# Substitutions in a minibinder against SecB 1

The target is protein-export protein SecB 1 from Francisella tularensis subsp. holarctica.

Target sequence: MDQQAQPQFQIQKVYVKDLSFSIPNSDKIWTTNWKPELHTDLKVEATKLPEENTYETVLTLEVKVENDGMVAFEAEVKQAGIFTVANMQEAQIEHAKKAFCPNILYHYAREAISDLVISGGFPQLCLSAVNFDAMYQDSLKESADSKQH

Starting binder sequence: SLRARIERLLREVQRLLREAEELLRRYREEGRVSDEDKGILEAKMRTYERLDREYIEVRQYEEYRRLIPRIKPALFAAMEILDFLAFMAANQ

Predicted structure:
């Protein structure tokens, strides 16, 4: 039997690293009919930490809602987590860093945005699910194509 | 009613967590996700997605805010277990 240490994954800590919310048109937005247009942007960054096999993943979720051409609110969360990913092949570690860890963080980030929206006095918006595994797989195809030469 | 809907959500989330924990227990005993458990895992991930949407929708209501300390920990624990098992199944 091949003797190898068991794959390990551990969530050490999940925390909000940065959070912002603004209502730039608070003097006008409350008297309009609510027909919102939602705009989202996602970024994921991972940084290796000094502790062995340990990474900080930061998912930045930016949300802007426009109503009748006017910005109703803007919200941003930098949702972070410290993860240990050990006893895996490099490809599996990259999969975890770019898909699995961000997916966990997205649920926390979506809740943080939801709380801000409620606190801002706006109707709740349903943020779409994000398929981080598909995004990761697409990134692999792009890398393979660029390395063809 | 809203109260009945919220109480049902809590029960379904608690059930999902127990089912996720059972899958995790079997994974720990066997060292892998069996083909049978892959099918169950996929079904529970779909259940999670439905419950997560319901959770996000009903958070706007005051009754739900008082129940968040009970619903959220269970829902997020279930998510973390199911995501872990899906990741391990894809990489075994």

All structures here, and all calls on whether binding rises, falls or holds, are computed rather than measured.

## Step 1: M88W

M88W, in the binder's third helix, is predicted to weaken binding. The original methionine rests against target Pro7, while tryptophan also reaches Gln8, Phe9 and the target's own Met88. Elsewhere, binder Tyr48 loses its hydrogen bond to target His107, and binder Asp83 leaves target Phe100. The bulky ring may gain local contact at the expense of the wider fit. The starting design remains the incumbent, the best design so far.

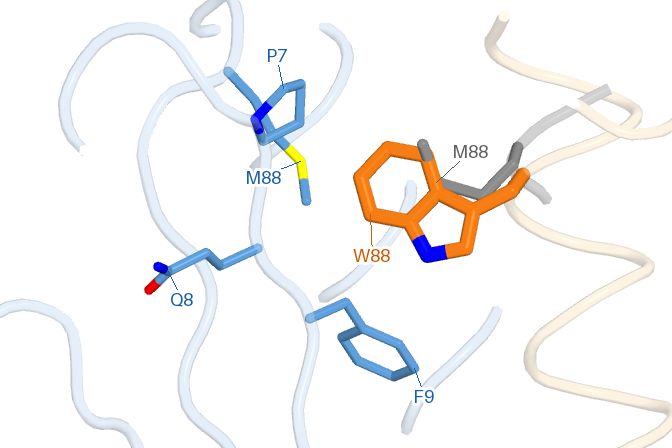
M88W, with the old side chain in gray, the new one in orange and target Pro7, Gln8, Phe9 and Met88 in blue. The close-ups each come from a single predicted structure, whose polar contacts are dashed; the text counts only contacts that most of the models share.

## Step 2: I56Q, K72R and F84I

With I56Q, K72R and F84I together, predicted binding is unchanged. Binder position 56 trades packing against target Arg110 for a backbone hydrogen bond with Gln124. The arginine at 72 keeps the salt bridge to target Glu111 and adds Asp115, while isoleucine at 84 holds target Phe9 and exchanges Phe100 for Ile11. Gains and losses may cancel, and none of the substitutions is kept.

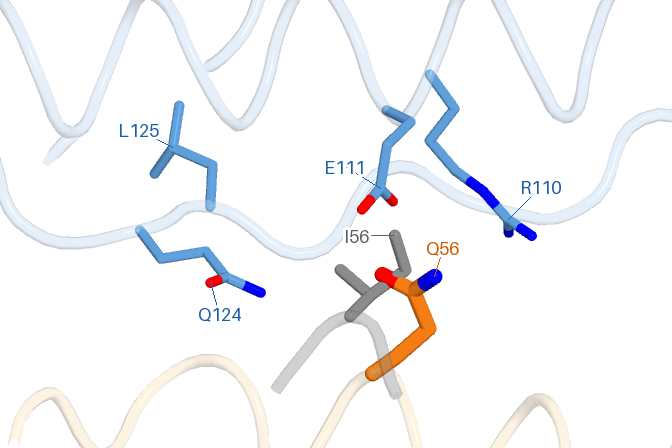
I56Q beside target Arg110, Glu111, Gln124 and Leu125.

## Step 3: D52E, I56A and P69M

Combining D52E, I56A and P69M leaves predicted binding about the same. The longer acid at 52 still pairs with target Arg110, whereas alanine at 56 gives up packing there and makes a backbone hydrogen bond with target Gln124. Methionine at 69 only grazes target Glu111, where proline had no lasting contact. The incumbent stays.

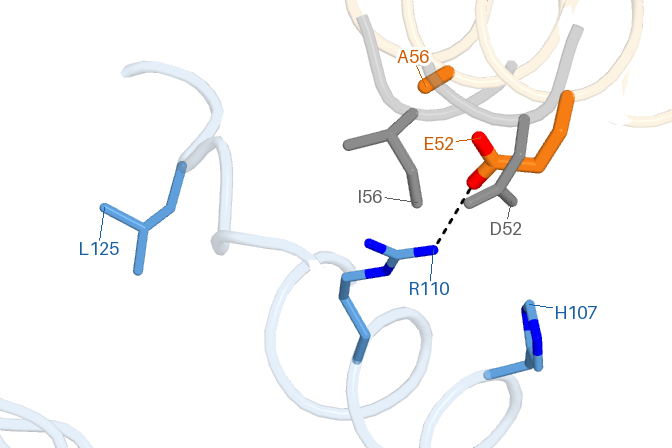
I56A and D52E with target His107, Arg110 and Leu125.

## Step 4: I56A

On its own, I56A probably reduces predicted binding, and it is not adopted. The backbone hydrogen bond with target Gln124 appears again, but a methyl group on the second helix cannot cover target Arg110 as isoleucine does. Binder Arg59 also loses its salt bridge to target Asp115, and binder Met79 slips off target Ile104, either of which could contribute.

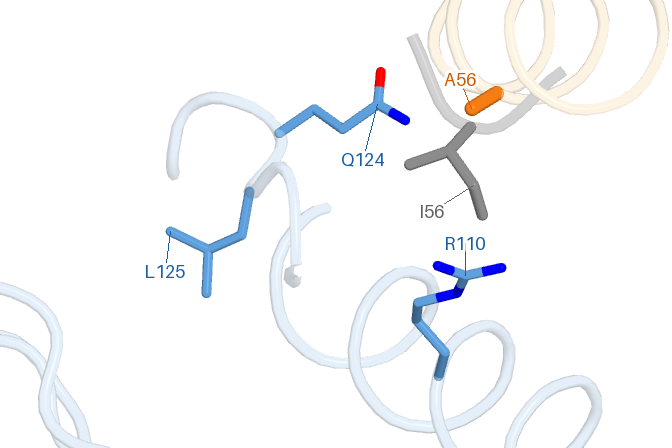
I56A near target Arg110, Gln124 and Leu125.

## Step 5: F76Y, M79H and D83V

The third-helix substitutions F76Y, M79H and D83V reduce predicted binding. Tyrosine at 76 stays against target His107 and Tyr108, and hydrogen bonds to Glu111 instead of packing against it. Histidine at 79 hydrogen bonds to target His107 but loses Ile104. Valine at 83 picks up target Ile104 while giving up Phe100 and the hydrogen bond to Asn103. A polar ring may suit methionine's greasy site poorly, although the effects cannot be separated. The set is dropped.

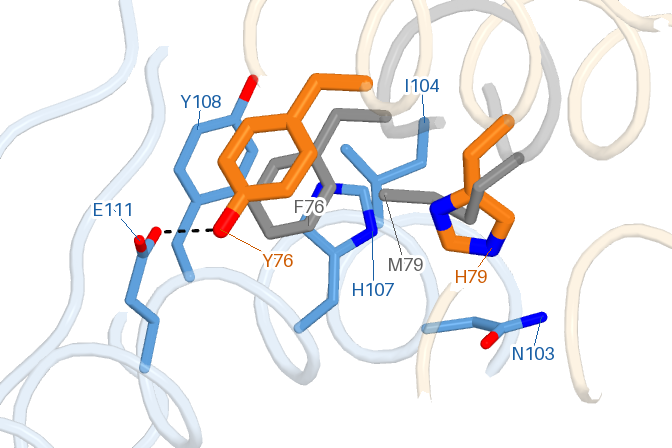
F76Y and M79H with target Ile104, His107, Tyr108 and Glu111.

## Step 6: D52Q, M79I and F87T

Predicted binding falls with D52Q, M79I and F87T, so the incumbent holds. Binder Phe87 spans target Met88, His95, Ala96 and Phe100, of which threonine reaches only Phe100. Glutamine at 52 replaces the salt bridge to target Arg110 with a hydrogen bond and packing, and isoleucine at 79 loses target Ile104. Uncovering the largely hydrophobic patch beneath the phenyl ring is a plausible cause, though it is not tested alone.

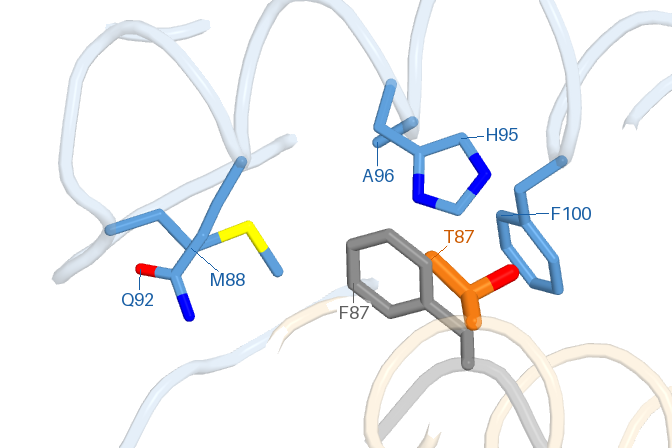
F87T among target Met88, Gln92, His95, Ala96 and Phe100.

## Step 7: D52E, P73R and D83P

D52E, P73R and D83P make no appreciable difference to predicted binding and are left behind. Glutamate at 52 keeps the salt bridge to target Arg110 and adds a hydrogen bond to His107. Neither residue at binder position 73 engages the target steadily. Proline at 83 loses the hydrogen bond to target Asn103 and merely brushes Phe100, which suggests that the original aspartate is dispensable.

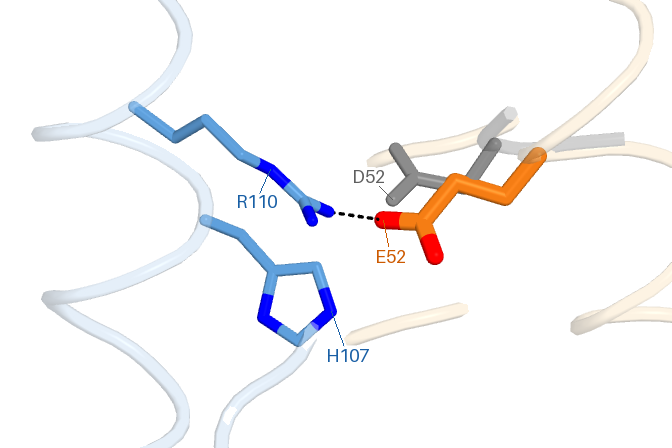
D52E alongside target His107 and Arg110.

## Step 8: M45K and M88F

Pairing M45K with M88F is predicted to weaken binding. Binder position 45, in the second helix, has no stable target contact before or after. Phenylalanine at 88 keeps target Pro7 and adds target Phe9 and Met88, but binder Phe87 loses its hold on that same methionine. The neighboring rings may compete in this setting, or the lysine may act indirectly. The pair is discarded.

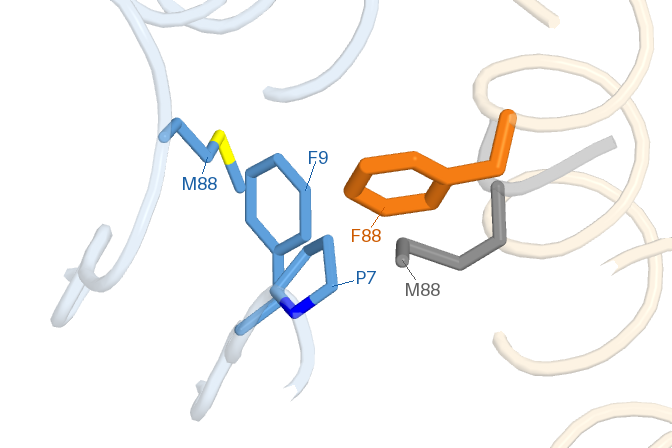
M88F with target Pro7, Phe9 and Met88.

## Step 9: R65V and M79L

With R65V and M79L, predicted binding is reduced. Valine at 65 removes only a glancing contact with target Ile118, and leucine at 79 meets target Ile104 and His107 just as methionine does, so the local contacts explain little. Farther off, binder Glu49 engages target His107 and Arg110, while binder Tyr48 loses its hydrogen bond to that histidine. The incumbent stands.

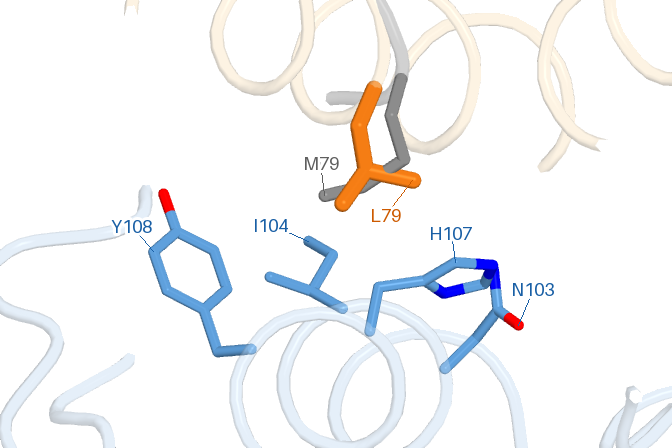
M79L facing target Asn103, Ile104, His107 and Tyr108.

## Step 10: R59H, F84A and N91T

R59H, F84A and N91T are together predicted to weaken binding. Binder Arg59 forms salt bridges with target Glu111 and Asp115 and a hydrogen bond with Ser114. Histidine, shorter and mostly neutral, manages only a hydrogen bond to target Glu111. Alanine at 84 loses target Phe100, and threonine at 91 loses the hydrogen bond to target His95. Each substitution removes something, so the cost may be shared, and none is kept.

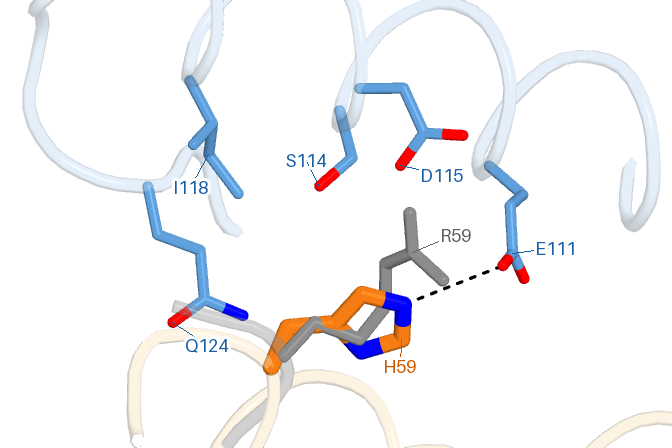
R59H with target Glu111, Ser114, Asp115, Ile118 and Gln124.

## Step 11: D52E and I56A

D52E plus I56A reduces predicted binding and is set aside. The salt bridge from position 52 to target Arg110 survives, while alanine again exchanges packing on that arginine for a backbone hydrogen bond with target Gln124. This agrees with step 4. The same pair is neutral alongside P69M in step 3, so that methionine may compensate, though its faint contact hardly explains how.

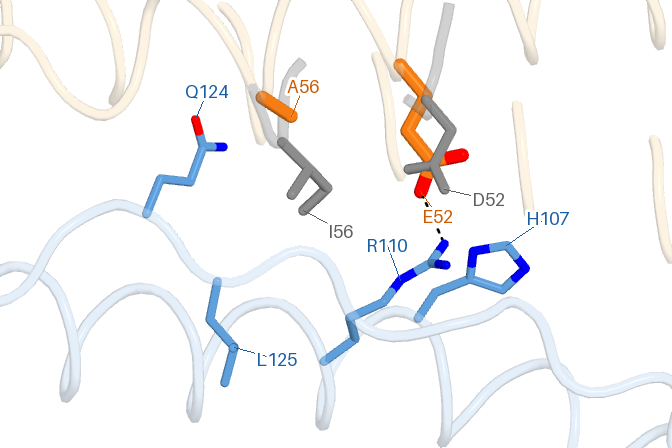
I56A and D52E near target His107, Arg110, Gln124 and Leu125.

## Step 12: R65T

Predicted binding is unchanged by R65T, and the starting design is still the incumbent. Threonine gives up the arginine's light touch on target Ile118 at no apparent cost. That makes M79L the likelier source of the decline in step 9, although valine and threonine need not behave alike.

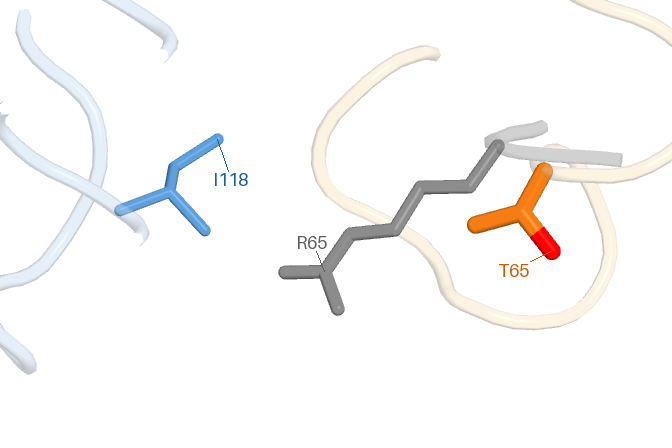
R65T and target Ile118.

## Step 13: E62P and D83T

E62P with D83T slightly improves predicted binding, and both pass into the new incumbent. Threonine at 83 loses the hydrogen bond to target Asn103 but lies against Ile104 as well as Phe100. A small, uncharged side chain plausibly suits these hydrophobic neighbors better than a carboxylate. Binder position 62 sits in a loop without steady target contact, where proline might stiffen the backbone. Neither substitution can be credited alone.

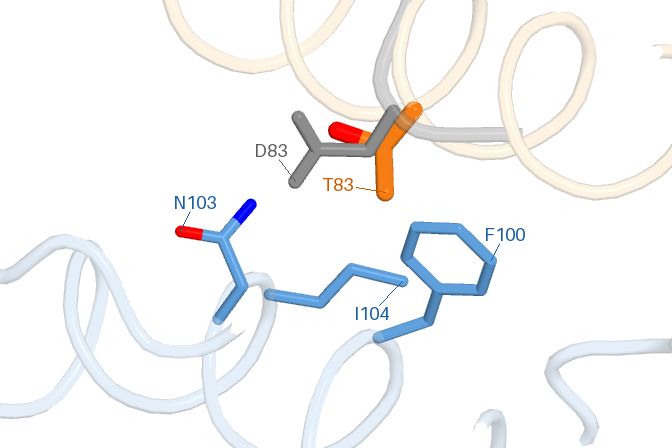
D83T against target Phe100, Asn103 and Ile104.

## Step 14: K72R

On the new incumbent, K72R leaves predicted binding unchanged. Both lysine and arginine lie along target Glu111 and form a salt bridge with it, so either positive side chain seems adequate at this point on the third helix. Lysine stays.

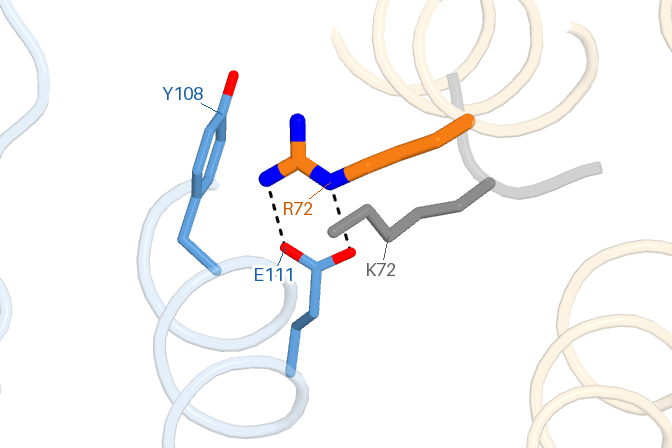
K72R next to target Tyr108 and Glu111.

## Step 15: D52L and F76W

Predicted binding holds level with D52L and F76W, and neither is retained. Leucine at 52 replaces the salt bridge to target Arg110 with packing, while binder Glu49 takes over the charge pairing, perhaps masking the loss. Tryptophan at 76 keeps target His107 and Tyr108 and extends to Glu111, with no net benefit in this combination.

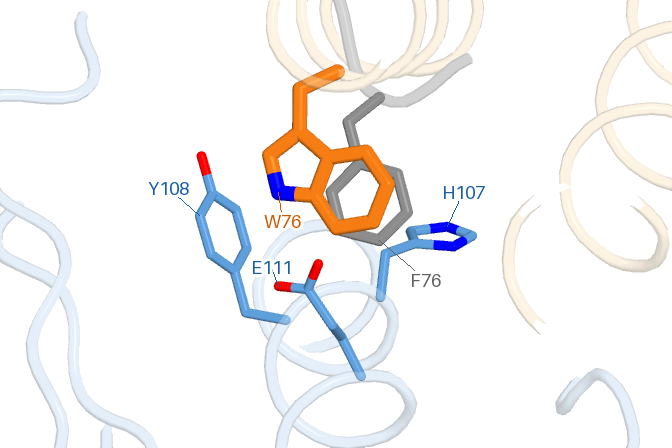
F76W with target His107, Tyr108 and Glu111.

## Step 16: F84I

F84I alone is predicted to strengthen binding and joins the incumbent. Before the substitution, binder Phe84 touches only target Phe9, having lost Phe100 in step 13. Isoleucine contacts both Phe9 and Ile11 on the target's strand, suggesting that a compact, branched side chain fits this surface better. Binder Ile56 and Arg59 also gain hydrogen bonds with target Gln124. In step 2, the accompanying substitutions or the different background may have hidden this benefit.

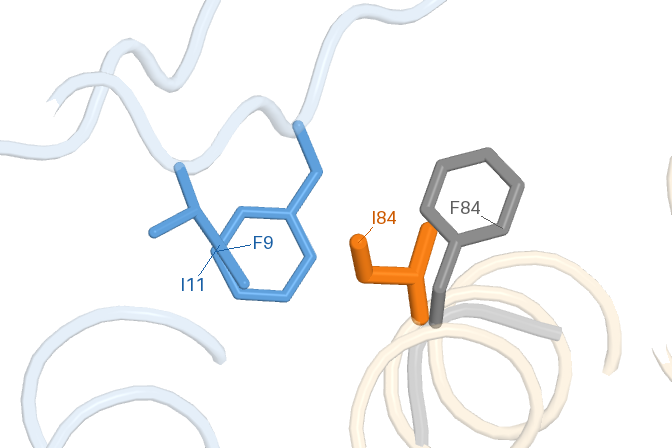
F84I beside target Phe9 and Ile11.

## Step 17: R8A, L24K and M88F

With R8A, L24K and M88F, predicted binding is slightly improved, and all three are carried forward. Binder positions 8 and 24 lie in the first helix and make no persistent target contact. The incumbent's methionine at 88 touches target Pro7, Gln8 and Phe9, and phenylalanine keeps only Pro7 and Phe9, so the contacts do not explain the gain. Unlike in step 8, however, binder Phe87 stays on target Met88, hinting that the new ring's effect depends on its surroundings.

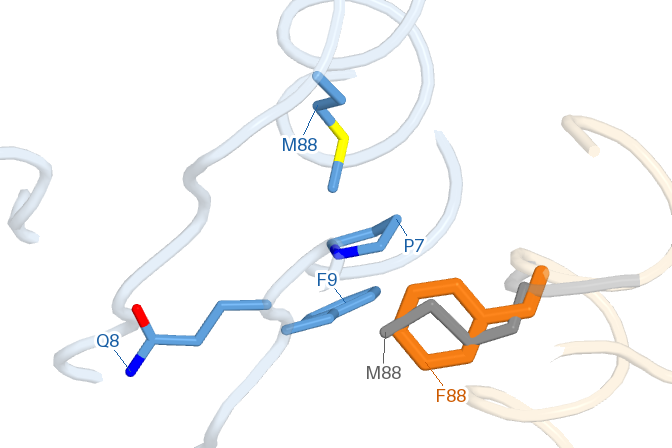
M88F near target Pro7, Gln8, Phe9 and Met88.

## Step 18: D52E, T83M and I84W

D52E, T83M and I84W are predicted to weaken binding sharply, leaving the incumbent in place. Tryptophan at 84 hydrogen bonds to the backbone of target Phe9 but forfeits the packing against Phe9 and Ile11. Methionine at 83 keeps target Ile104 and shifts from Phe100 to Asn103. Glutamate at 52 retains target Arg110 and adds His107, much as in the neutral step 7, so excess bulk at 83 and 84 is the more likely cause.

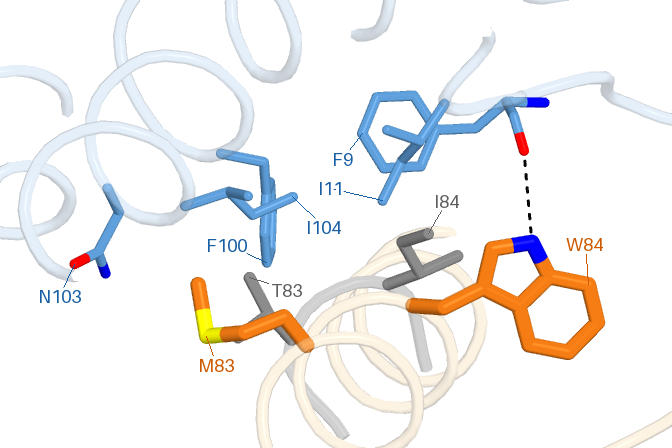
T83M and I84W with target Phe9, Ile11, Phe100, Asn103 and Ile104.

## Step 19: Y55F and I56Q

Y55F and I56Q leave predicted binding unchanged and are not taken up. Phenylalanine at 55 still leans on target Glu111 without the tyrosine's hydrogen bond, suggesting that the hydroxyl matters little. Glutamine at 56 preserves both the packing against target Arg110 and the backbone hydrogen bond with Gln124, apparently supplying the reach that alanine lacks.

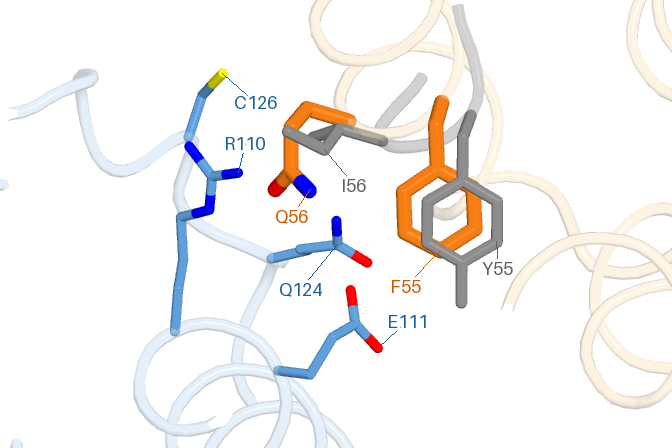
I56Q and Y55F with target Arg110, Glu111, Gln124 and Cys126.

## The resulting design

The best design is the incumbent from step 17, carrying R8A, L24K, E62P, D83T, F84I and M88F. Its predicted binding is greatly improved over the start, and its interface is modelled with confidence.

Final binder sequence: SLRARIEALLREVQRLLREAEELKRRYREEGRVSDEDKGILEAKMRTYERLDREYIEVRQYPEYRRLIPRIKPALFAAMEILTILAFFAANQ

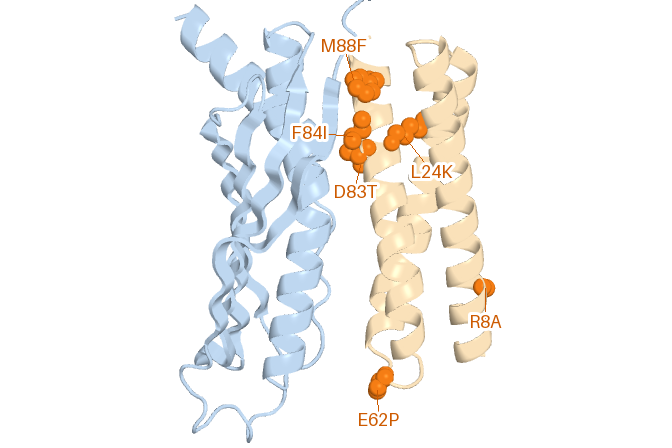
The whole final complex, with the target pale blue, the binder pale orange and side chains that differ from the start as orange spheres.

## What this target wants from a binder

The predictions favor well-fitted hydrophobic side chains along the binder's third helix. The clearest case is isoleucine at 84, against target Phe9 and Ile11. Beside it, they favor a small, uncharged threonine at 83 over target Phe100 and Ile104, methionine at 79 on target Ile104 and His107, an aromatic ring at 76 on target His107 and Tyr108, and phenylalanine at 87 across target Met88, His95, Ala96 and Phe100. These latter preferences rest on combined substitutions and are less certain. Phenylalanine at 88, against target Pro7 and Phe9, fits the final background but is not a demonstrated gain by itself.

In the polar part of the site, the favored design sets binder Arg59 against target Glu111 and Asp115, with lysine or arginine at 72 also pairing with that glutamate. Target Arg110 is met by a nearby acid and by a side chain at binder position 56 long enough to lie against it. Binder Tyr48 hydrogen bonds to target His107, a ring at 55 covers target Glu111, and binder Asn91 engages target Gln92 and His95.

The predictions disfavor tryptophan at 88 and probably alanine at 56. They also go against combinations that replace binder Met79, shorten binder Arg59 or Phe87, or, most strongly, crowd positions 83 and 84 with large side chains.